# Reading the interface between a minibinder and a DUF3060 protein

The starting design is a 72-residue minibinder that lays two helices across the strands and loops of a DUF3060 domain-containing protein from Chryseobacterium.

Target sequence: MKIMKKTLALGIILVGINMTCAQTTTKIKTKSAHGKSVQTDKKIEVDGVGNKQTYSSDGGNASVEGVDNVITITGYTGKLEVSGSGNTVYADKVSRIELEGSNNRVFYKTSPTKSGKAEISSTGVGNSAVKK

Starting binder: SEEDAAFLAYLEILRAKFEQIPRELVAEIKRKLGGEEQAKAIAELEREMGESLDKIMEKMIEKHLRRKREQQ

This is the structural model for those sequences.
């Protein structure tokens, strides 16, 4: 724990967020901060808290980032990236899955790879990607 | 700015969620290990989570700054 505190503080300073209130002493007044979700013809991007959405993909990429999102993606997704904590993604066909964070789960049906299983990269704790 | 304040609140929500050790993994550690071995396993779990959180936050900060530049 102690090692990571220094990196977090340095990272914030280096990216130059000035006059930014960390809000550690101020009550955070989140109005309905259930995040934003955007889909373009080529990419699905979801970031936020508690989103529950269904998308259709025709070979593009998808990114789910945040907390406690539950996302369903039908069709074919090239690369599915899931970052954050407690996110769940249900996918149909997917080539590559990248998981990062804590307690993220992906369930997928098929993959076009030679083995029939998606390529999976996972960093963090308690993440899983399971073919069903 | 207002956008920066909202982004930092979002980061704090993520950080707070990450500091909760996954309940299922901790329960398994407690069932299988005791004493010093249990403490070591929990500490390692916390270390791995901290490293992952730092990496994710760096990416989120970079994305936030990029989006701000693109809005100009």
């Amino acid at each position: 724990m102690k090692i990571m505190k220094k990196t977090l503080a340095l990272g914030i300073i280096l990216v130059g967020i000035n006059m930014t209130c960390a809000q550690t002493t101020t009550k955070i007044k989140t109005k309905s901060a259930h995040g934003k979700s955007v889909q373009t013809d080529k990419k699905i991007e979801v970031d936020g808290v508690g989103n529950k959405q269904t998308y259709s993909s025709d070979g593009g990429n998808a990114s789910v980032e945040g907390v406690d999102n539950v996302i369903t993606i039908t069709g074919y997704t090239g690369k599915l990236e899931v970052s954050g904590s407690g996110n769940t993604v249900y996918a149909d066909k997917v080539s590559r899955i990248e998981l990062e964070g804590s307690n993220n789960r992906v369930f997928y049906k098929t993959s076009p790879t030679k083995s029939g299983k998606a390529e999976i990269s996972s960093t963090g704790v308690g993440n899983s990607a399971v073919k069903k | 700015s207002e956008e920066d304040a909202a982004f930092l609140a979002y980061l704090e929500i993520l950080r707070a969620k990450f500091e909760q050790i996954p309940r299922e993994l901790v329960a398994e550690i407690k069932r299988k290990l005791g004493g010093e071995e249990q403490a070591k396993a929990i500490a390692e779990l916390e270390r791995e989570m901290g490293e992952s959180l730092d990496k994710i936050m760096e990416k989120m900060i970079e994305k936030h700054l990029r989006r701000k530049r693109e809005q100009q």

Every structure and outcome here is computed, and nothing rests on a binding measurement.

Helix 1 of the binder follows a row of glycine-rich turns. Its Tyr10 hydrogen-bonds to the backbone of target Gly48 and Glu65, Ile13 and Leu14 cover target Val67, Lys17 forms a salt bridge with target Asp68, and Phe18 lies against target Gly84, Ser85, Gly101 and Ser102. On helix 2, Leu45 and Met49 meet target Val125, Lys55 and Lys59 pair with target Glu100, and Lys63 and Arg67 face the acidic patch of target Asp47 and Glu65.

Each design is made from, and compared with, the best one so far, called the baseline.

## Target Glu100 and the serine loops

What does Lys55→Arg/Met57→Phe do on helix 2?

Prediction: The design outperforms the start in silico and becomes the baseline. Arg55 keeps the salt bridge to target Glu100. Phe57 covers target Thr7 as well as Leu8, and binder Leu11 now reaches that leucine too. Broader nonpolar contact may help, though neither swap can be credited alone.

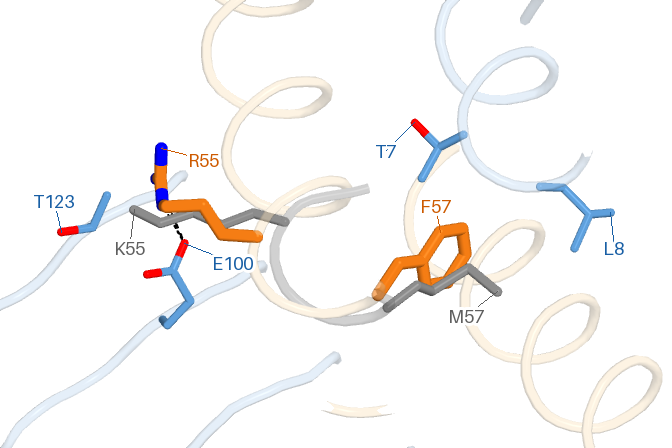
Lys55→Arg/Met57→Phe, with old side chains in gray, new ones in orange, and target Thr7, Leu8, Glu100 and Thr123 in blue. Dashes in these pictures mark polar contacts in a single prediction; a bond that most other predictions lack is treated as absent in the text.

How does Phe18→His/Met49→Ala fare, with one swap on each helix?

Prediction: It underperforms in silico by a wide margin. His18 hydrogen-bonds to target Ser102 and stays against Gly101, but loses phenylalanine's contacts with target Met4, Gly84 and Ser85. Ala49 also leaves Met4 and only grazes target Val125. The binder shifts, perhaps because this baseline cannot spare so much contact at once.

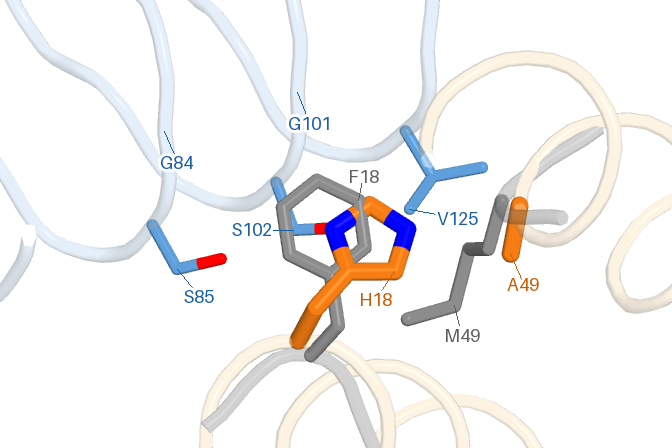
Phe18→His/Met49→Ala near target Ser85, Gly101, Ser102 and Val125, with the old binder laid onto the new pose.

What about Phe18→His/Pro22→Val, both on helix 1?

Prediction: The design roughly matches the baseline in silico and is not kept. His18 trades broad ring contact for a hydrogen bond to target Ser102, and Val22 loses proline's contact with target Val125. In the shifted pose, binder Tyr10 bonds to target Glu65 and binder Arg67 pairs with target Glu45, possibly offsetting the losses.

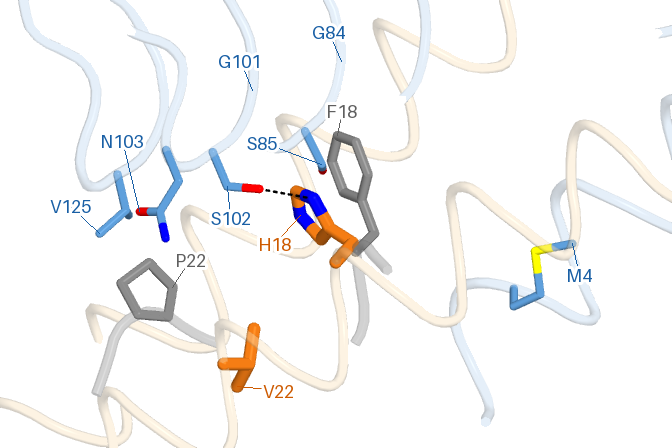
Phe18→His/Pro22→Val beside target Ser85, Ser102, Asn103 and Val125.

And Phe18→His/Phe57→Met, which restores the starting residue at 57?

Prediction: This pairing underperforms in silico. His18 bonds to target Ser85 and rests against Gly101 and Ser102, but binder positions 18 and 49 both lose target Met4. Met57 keeps target Thr7 and releases Leu8. Thinner contact with the target's N-terminal segment is a possible cause.

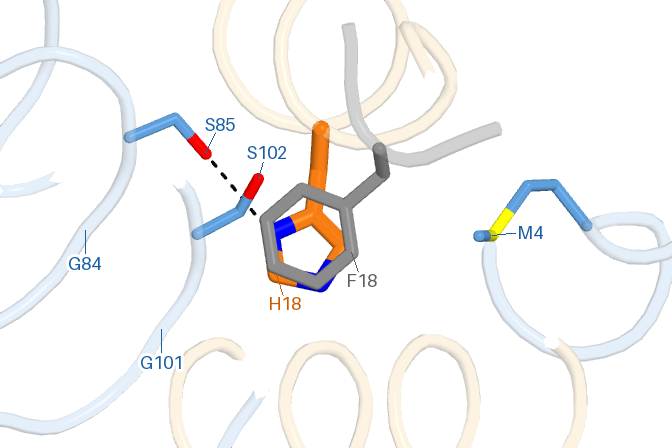
Phe18→His among target Met4, Gly84, Ser85, Gly101 and Ser102.

## Target Gly48 and the N-terminal segment

What follows from Tyr10→Lys/Phe57→Gln, replacing a ring on each helix?

Prediction: The result underperforms the baseline in silico. Lys10 gains a salt bridge to target Asp47, but lacks tyrosine's backbone bond to target Gly48 and its contact with Gly66. Gln57 finds no lasting partner, and the binder sits differently. Flexible polar chains may position it less well than the rings do.

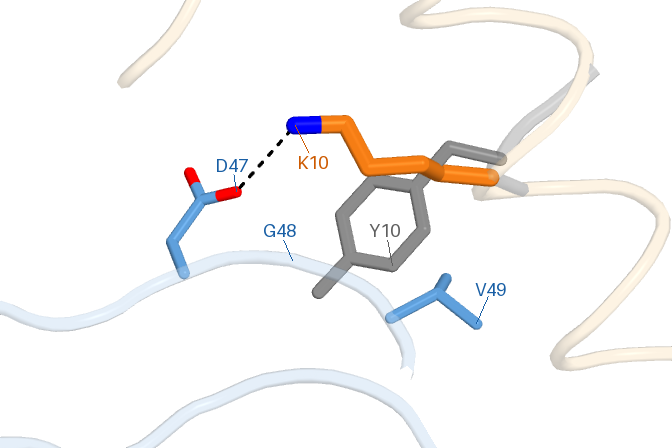
Tyr10→Lys beside target Asp47, Gly48 and Val49, with the old binder superimposed on the new pose.

How does helix 1 respond to Leu11→Phe/Pro22→Ala?

Prediction: The design outperforms the baseline in silico, and both swaps carry forward. Phe11 spans target Thr7 and Leu8, where leucine reaches only Leu8. Ala22 leaves target Val125 and just brushes Met1 as the binder shifts. The larger ring may help, as may alanine's better fit to a helical backbone, but their effects are not separated.

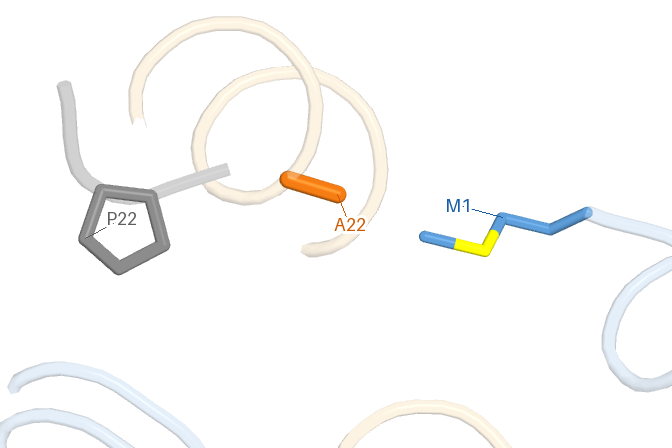
Pro22→Ala near target Met1, with the old binder laid onto the new pose.

What happens with Asp4→Thr/Leu53→Tyr, early in helix 1 and midway along helix 2?

Prediction: In silico, it underperforms badly. Thr4 loses aspartate's contact with target Val15, while Tyr53 meets target Met4 just as leucine does. The binder shifts, and its Tyr10 loses hydrogen bonds to target Gly48 and Glu65. That distant disruption may matter more than either local change.

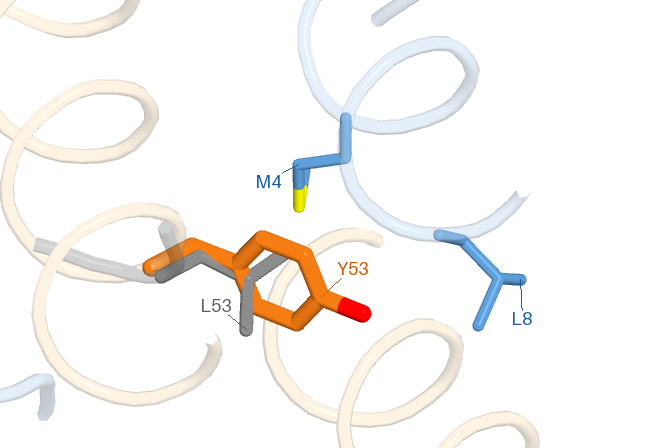
Leu53→Tyr beside target Met4 and Leu8.

## Helix 1 along the target's turns

Where does Leu14→Phe/Lys17→Leu, in the middle of helix 1, leave the design?

Prediction: It underperforms severely in silico, and the binder cannot be placed reliably. In the baseline, both positions lie against target Val67 and Ser85, and Lys17 pairs with target Asp68. Leucine cannot form that salt bridge, and phenylalanine may crowd the loops, but the new contacts are unknown.

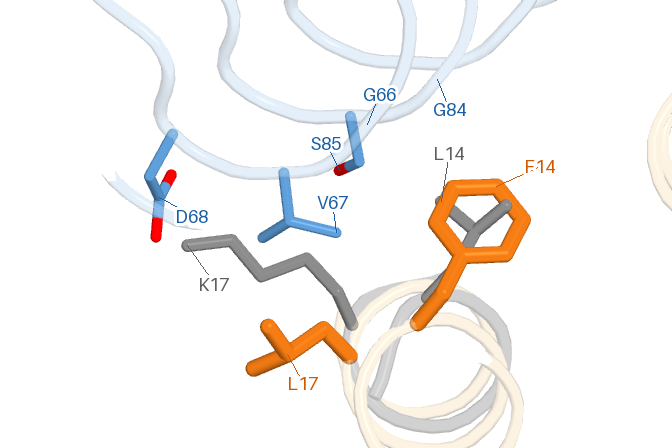
Leu14→Phe/Lys17→Leu laid onto the earlier design's pose, near target Val67, Asp68, Gly84 and Ser85.

What does Phe18→His do by itself?

Prediction: It outperforms the baseline in silico and is kept. His18 gives up target Met4 but hydrogen-bonds to target Ser85 and Ser102 while staying against Gly101. With the accompanying shift, binder Leu45 regains target Val125. A polar ring plausibly suits these serines, although the earlier histidine designs suggest that the benefit depends on the rest of the binder.

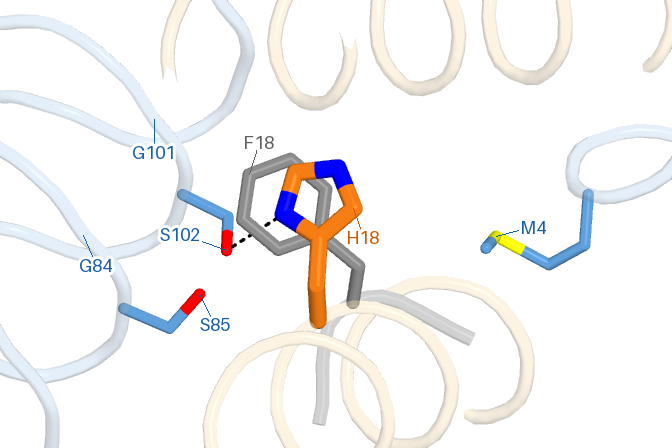
Phe18→His with target Met4, Gly84, Ser85, Gly101 and Ser102.

How does Tyr10→Arg/Lys68→Met compare, with swaps toward opposite ends of the chain?

Prediction: This design underperforms in silico. Tyr10 lies over target Gly48, Val49 and Gly66 and bonds to Gly48 and Glu65, whereas Arg10 makes only glancing contacts. Met68 loses a faint touch on target Asn18. As with lysine at 10, a positive charge seems a poor substitute for the ring, though neither is tested alone.

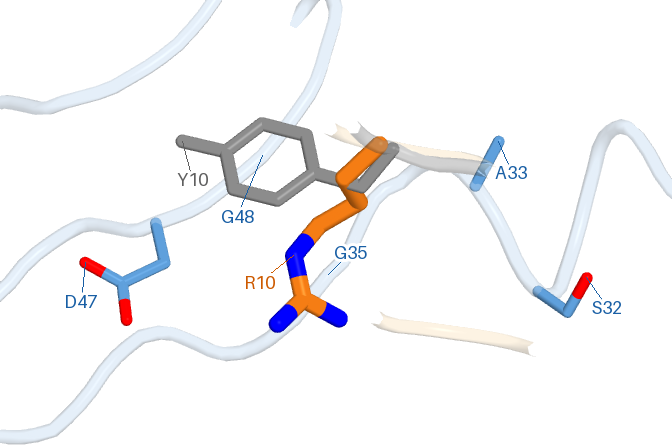
Tyr10→Arg near target Ser32, Gly35, Asp47 and Gly48, with the old binder superimposed on the new pose.

## Around target Val125 and Val67

What comes of Met49→Ala/Phe57→Met on helix 2?

Prediction: It runs about level in silico, so the baseline stays. Ala49 still reaches target Val125, suggesting that a long side chain is unnecessary there. Phe57, which in this baseline lies against target Gly11 and Val15, gives way to a methionine that skims target Thr7. Binder Tyr10 also loses its bond to target Gly48, and the contacts do not explain why these losses cost so little.

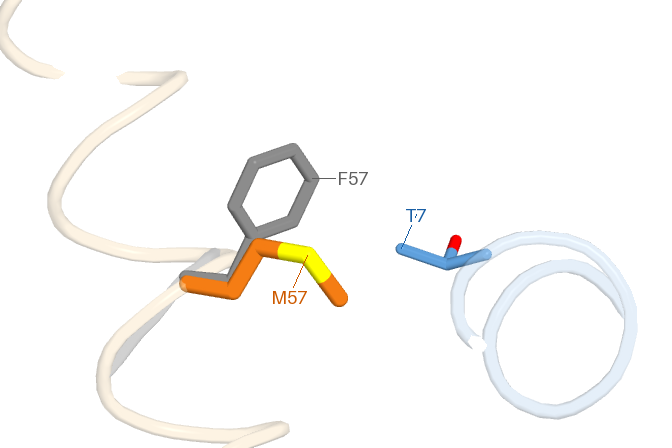
Phe57→Met near target Thr7, with the old binder laid onto the new pose.

What is the effect of Ile13→Tyr on helix 1?

Prediction: The design underperforms heavily in silico, with no dependable placement on the target. Ile13 nestles against target Val49 and Val67, a natural match for a branched hydrocarbon. Tyrosine is probably too long or too polar for that spot, and here a single swap accounts for the result.

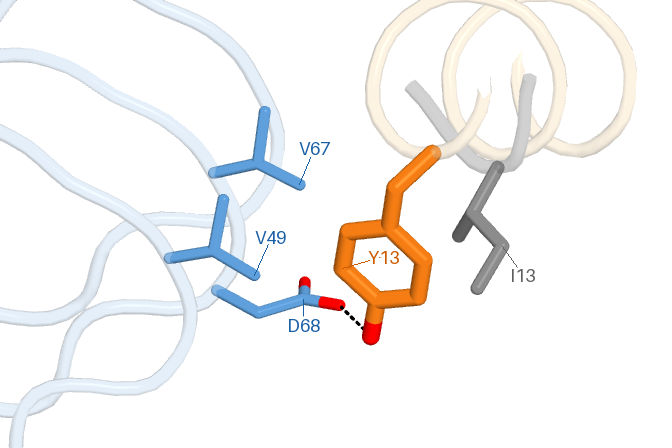
Ile13→Tyr beside target Val49, Val67 and Asp68.

How does Ala22→Val/Met49→Ala fare, enlarging one side chain and shortening another?

Prediction: The pair outperforms the baseline in silico and carries forward. Position 22 exchanges a light touch on target Ile3 for one on target Val125, which Ala49 still contacts. As the binder shifts, its His18 settles against target Ser102 and loses the bond to Ser85. These small changes do not clearly explain the gain. His18 and Ala49 fare poorly together in an earlier design, so their surroundings appear to matter.

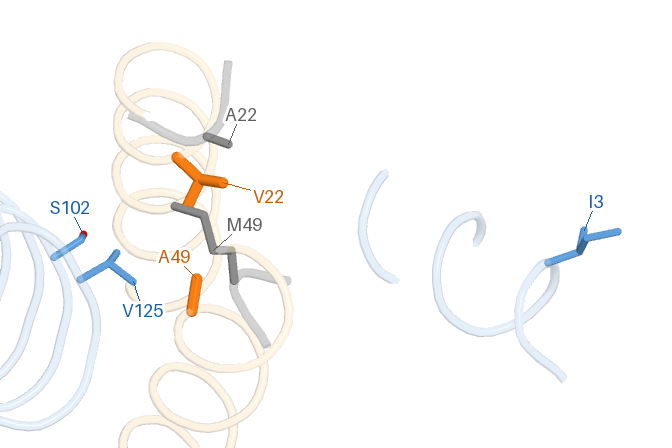
Ala22→Val/Met49→Ala with target Ile3, Ser102 and Val125.

## Target Asp47, Glu65 and their neighbors

What does Arg67→Gln do near the end of helix 2?

Prediction: It underperforms in silico. Neutral Gln67 loses the salt bridge to target Asp47 and only brushes target Lys36. The binder shifts, and its Tyr10 and Met60 lose interactions with target Glu65. Tyr10 bonds to Asp47 instead, which apparently does not replace the charge pair.

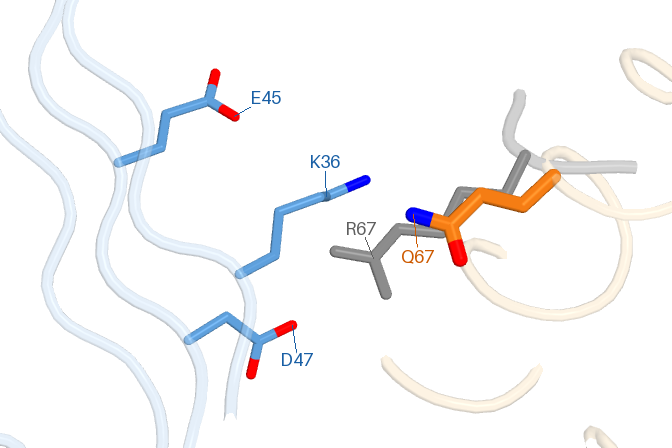
Arg67→Gln near target Lys36, Glu45 and Asp47.

And Leu14→Arg/Leu53→Phe, in the middle of each helix?

Prediction: The design is about even with the baseline in silico and is set aside. Arg14 keeps target Gly66 and Val67, presumably through its hydrocarbon stem, but loses Gly84. Phe53 reaches target Met4, whereas Leu53 has no stable partner in this baseline. The gains and losses may cancel.

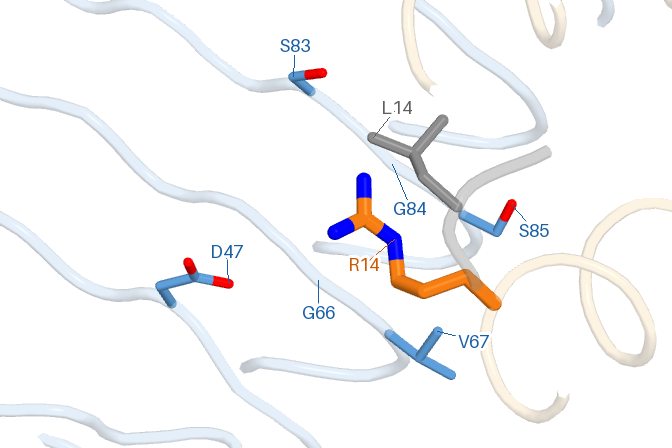
Leu14→Arg among target Gly66, Val67, Gly84 and Ser85.

What results from Lys63→Met/Arg67→Leu, a turn apart on helix 2?

Prediction: It underperforms by a large margin in silico, and no trustworthy binding position emerges. In the baseline, Lys63 pairs with target Asp47 and Glu65, and Arg67 also pairs with Asp47. Nonpolar replacements cannot make these salt bridges and probably leave the acidic patch without a partner.

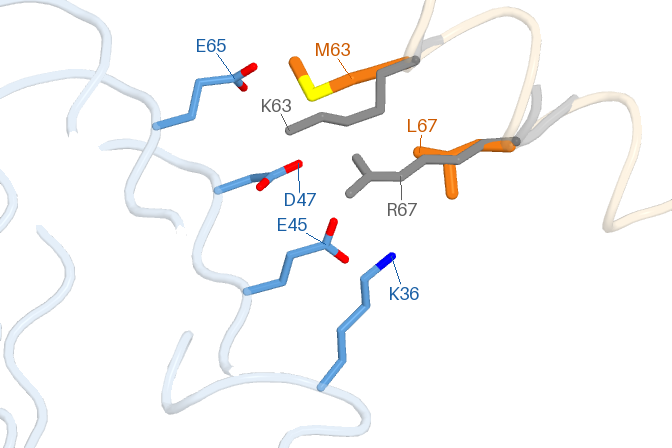
Lys63→Met/Arg67→Leu laid onto the earlier design's pose, near target Lys36, Glu45, Asp47 and Glu65.

## The whole interface

The best design overall carries Leu11→Phe/Phe18→His/Pro22→Val/Met49→Ala/Lys55→Arg/Met57→Phe. It far outperforms the start in silico, and its interface is predicted with confidence.

Final binder: SEEDAAFLAYFEILRAKHEQIVRELVAEIKRKLGGEEQAKAIAELEREAGESLDRIFEKMIEKHLRRKREQQ

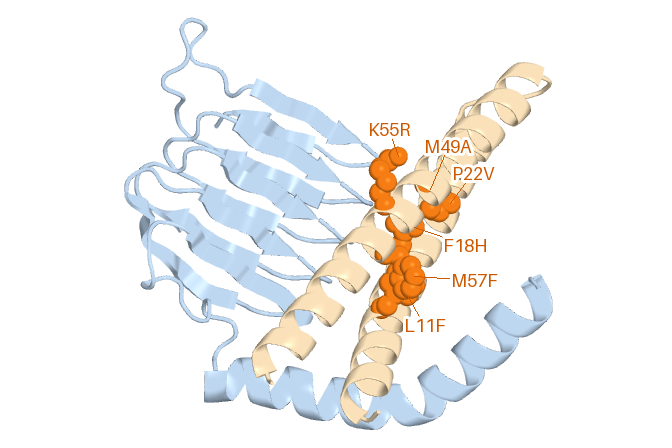
The final complex, with the target in pale blue, the binder in pale orange, and side chains that differ from the start as orange spheres.

On helix 1, the predictions favor tyrosine at 10 to cover and hydrogen-bond around target Gly48, and a compact hydrophobic residue at 13 against target Val49 and Val67. They favor keeping Leu14 against target Val67, though arginine is tolerated in one pairing, and Lys17 opposite target Asp68. Histidine at 18 suits the loop holding target Ser102, depending on the swaps around it.

On helix 2, they favor positive side chains at 63 and 67 facing target Asp47 and Glu65. The best design also keeps a positive charge at 55 beside target Glu100, supported by binder Ser52 and Ile56. Nonpolar binder residues at 25, 45 and 49 surround target Val125, with alanine sufficient at 49. Phenylalanines at 11 and 57 arrive in improved designs, but neither holds a steady contact in the final interface, so their role is less certain.

The predictions argue against tyrosine at 13, against replacing the ring at 10 with a flexible cation, and against removing the charges that face target Asp47. They also disfavor the pairs Leu14→Phe/Lys17→Leu and Asp4→Thr/Leu53→Tyr. Because the binder often shifts as a whole, a swap is worth reassessing whenever the baseline changes.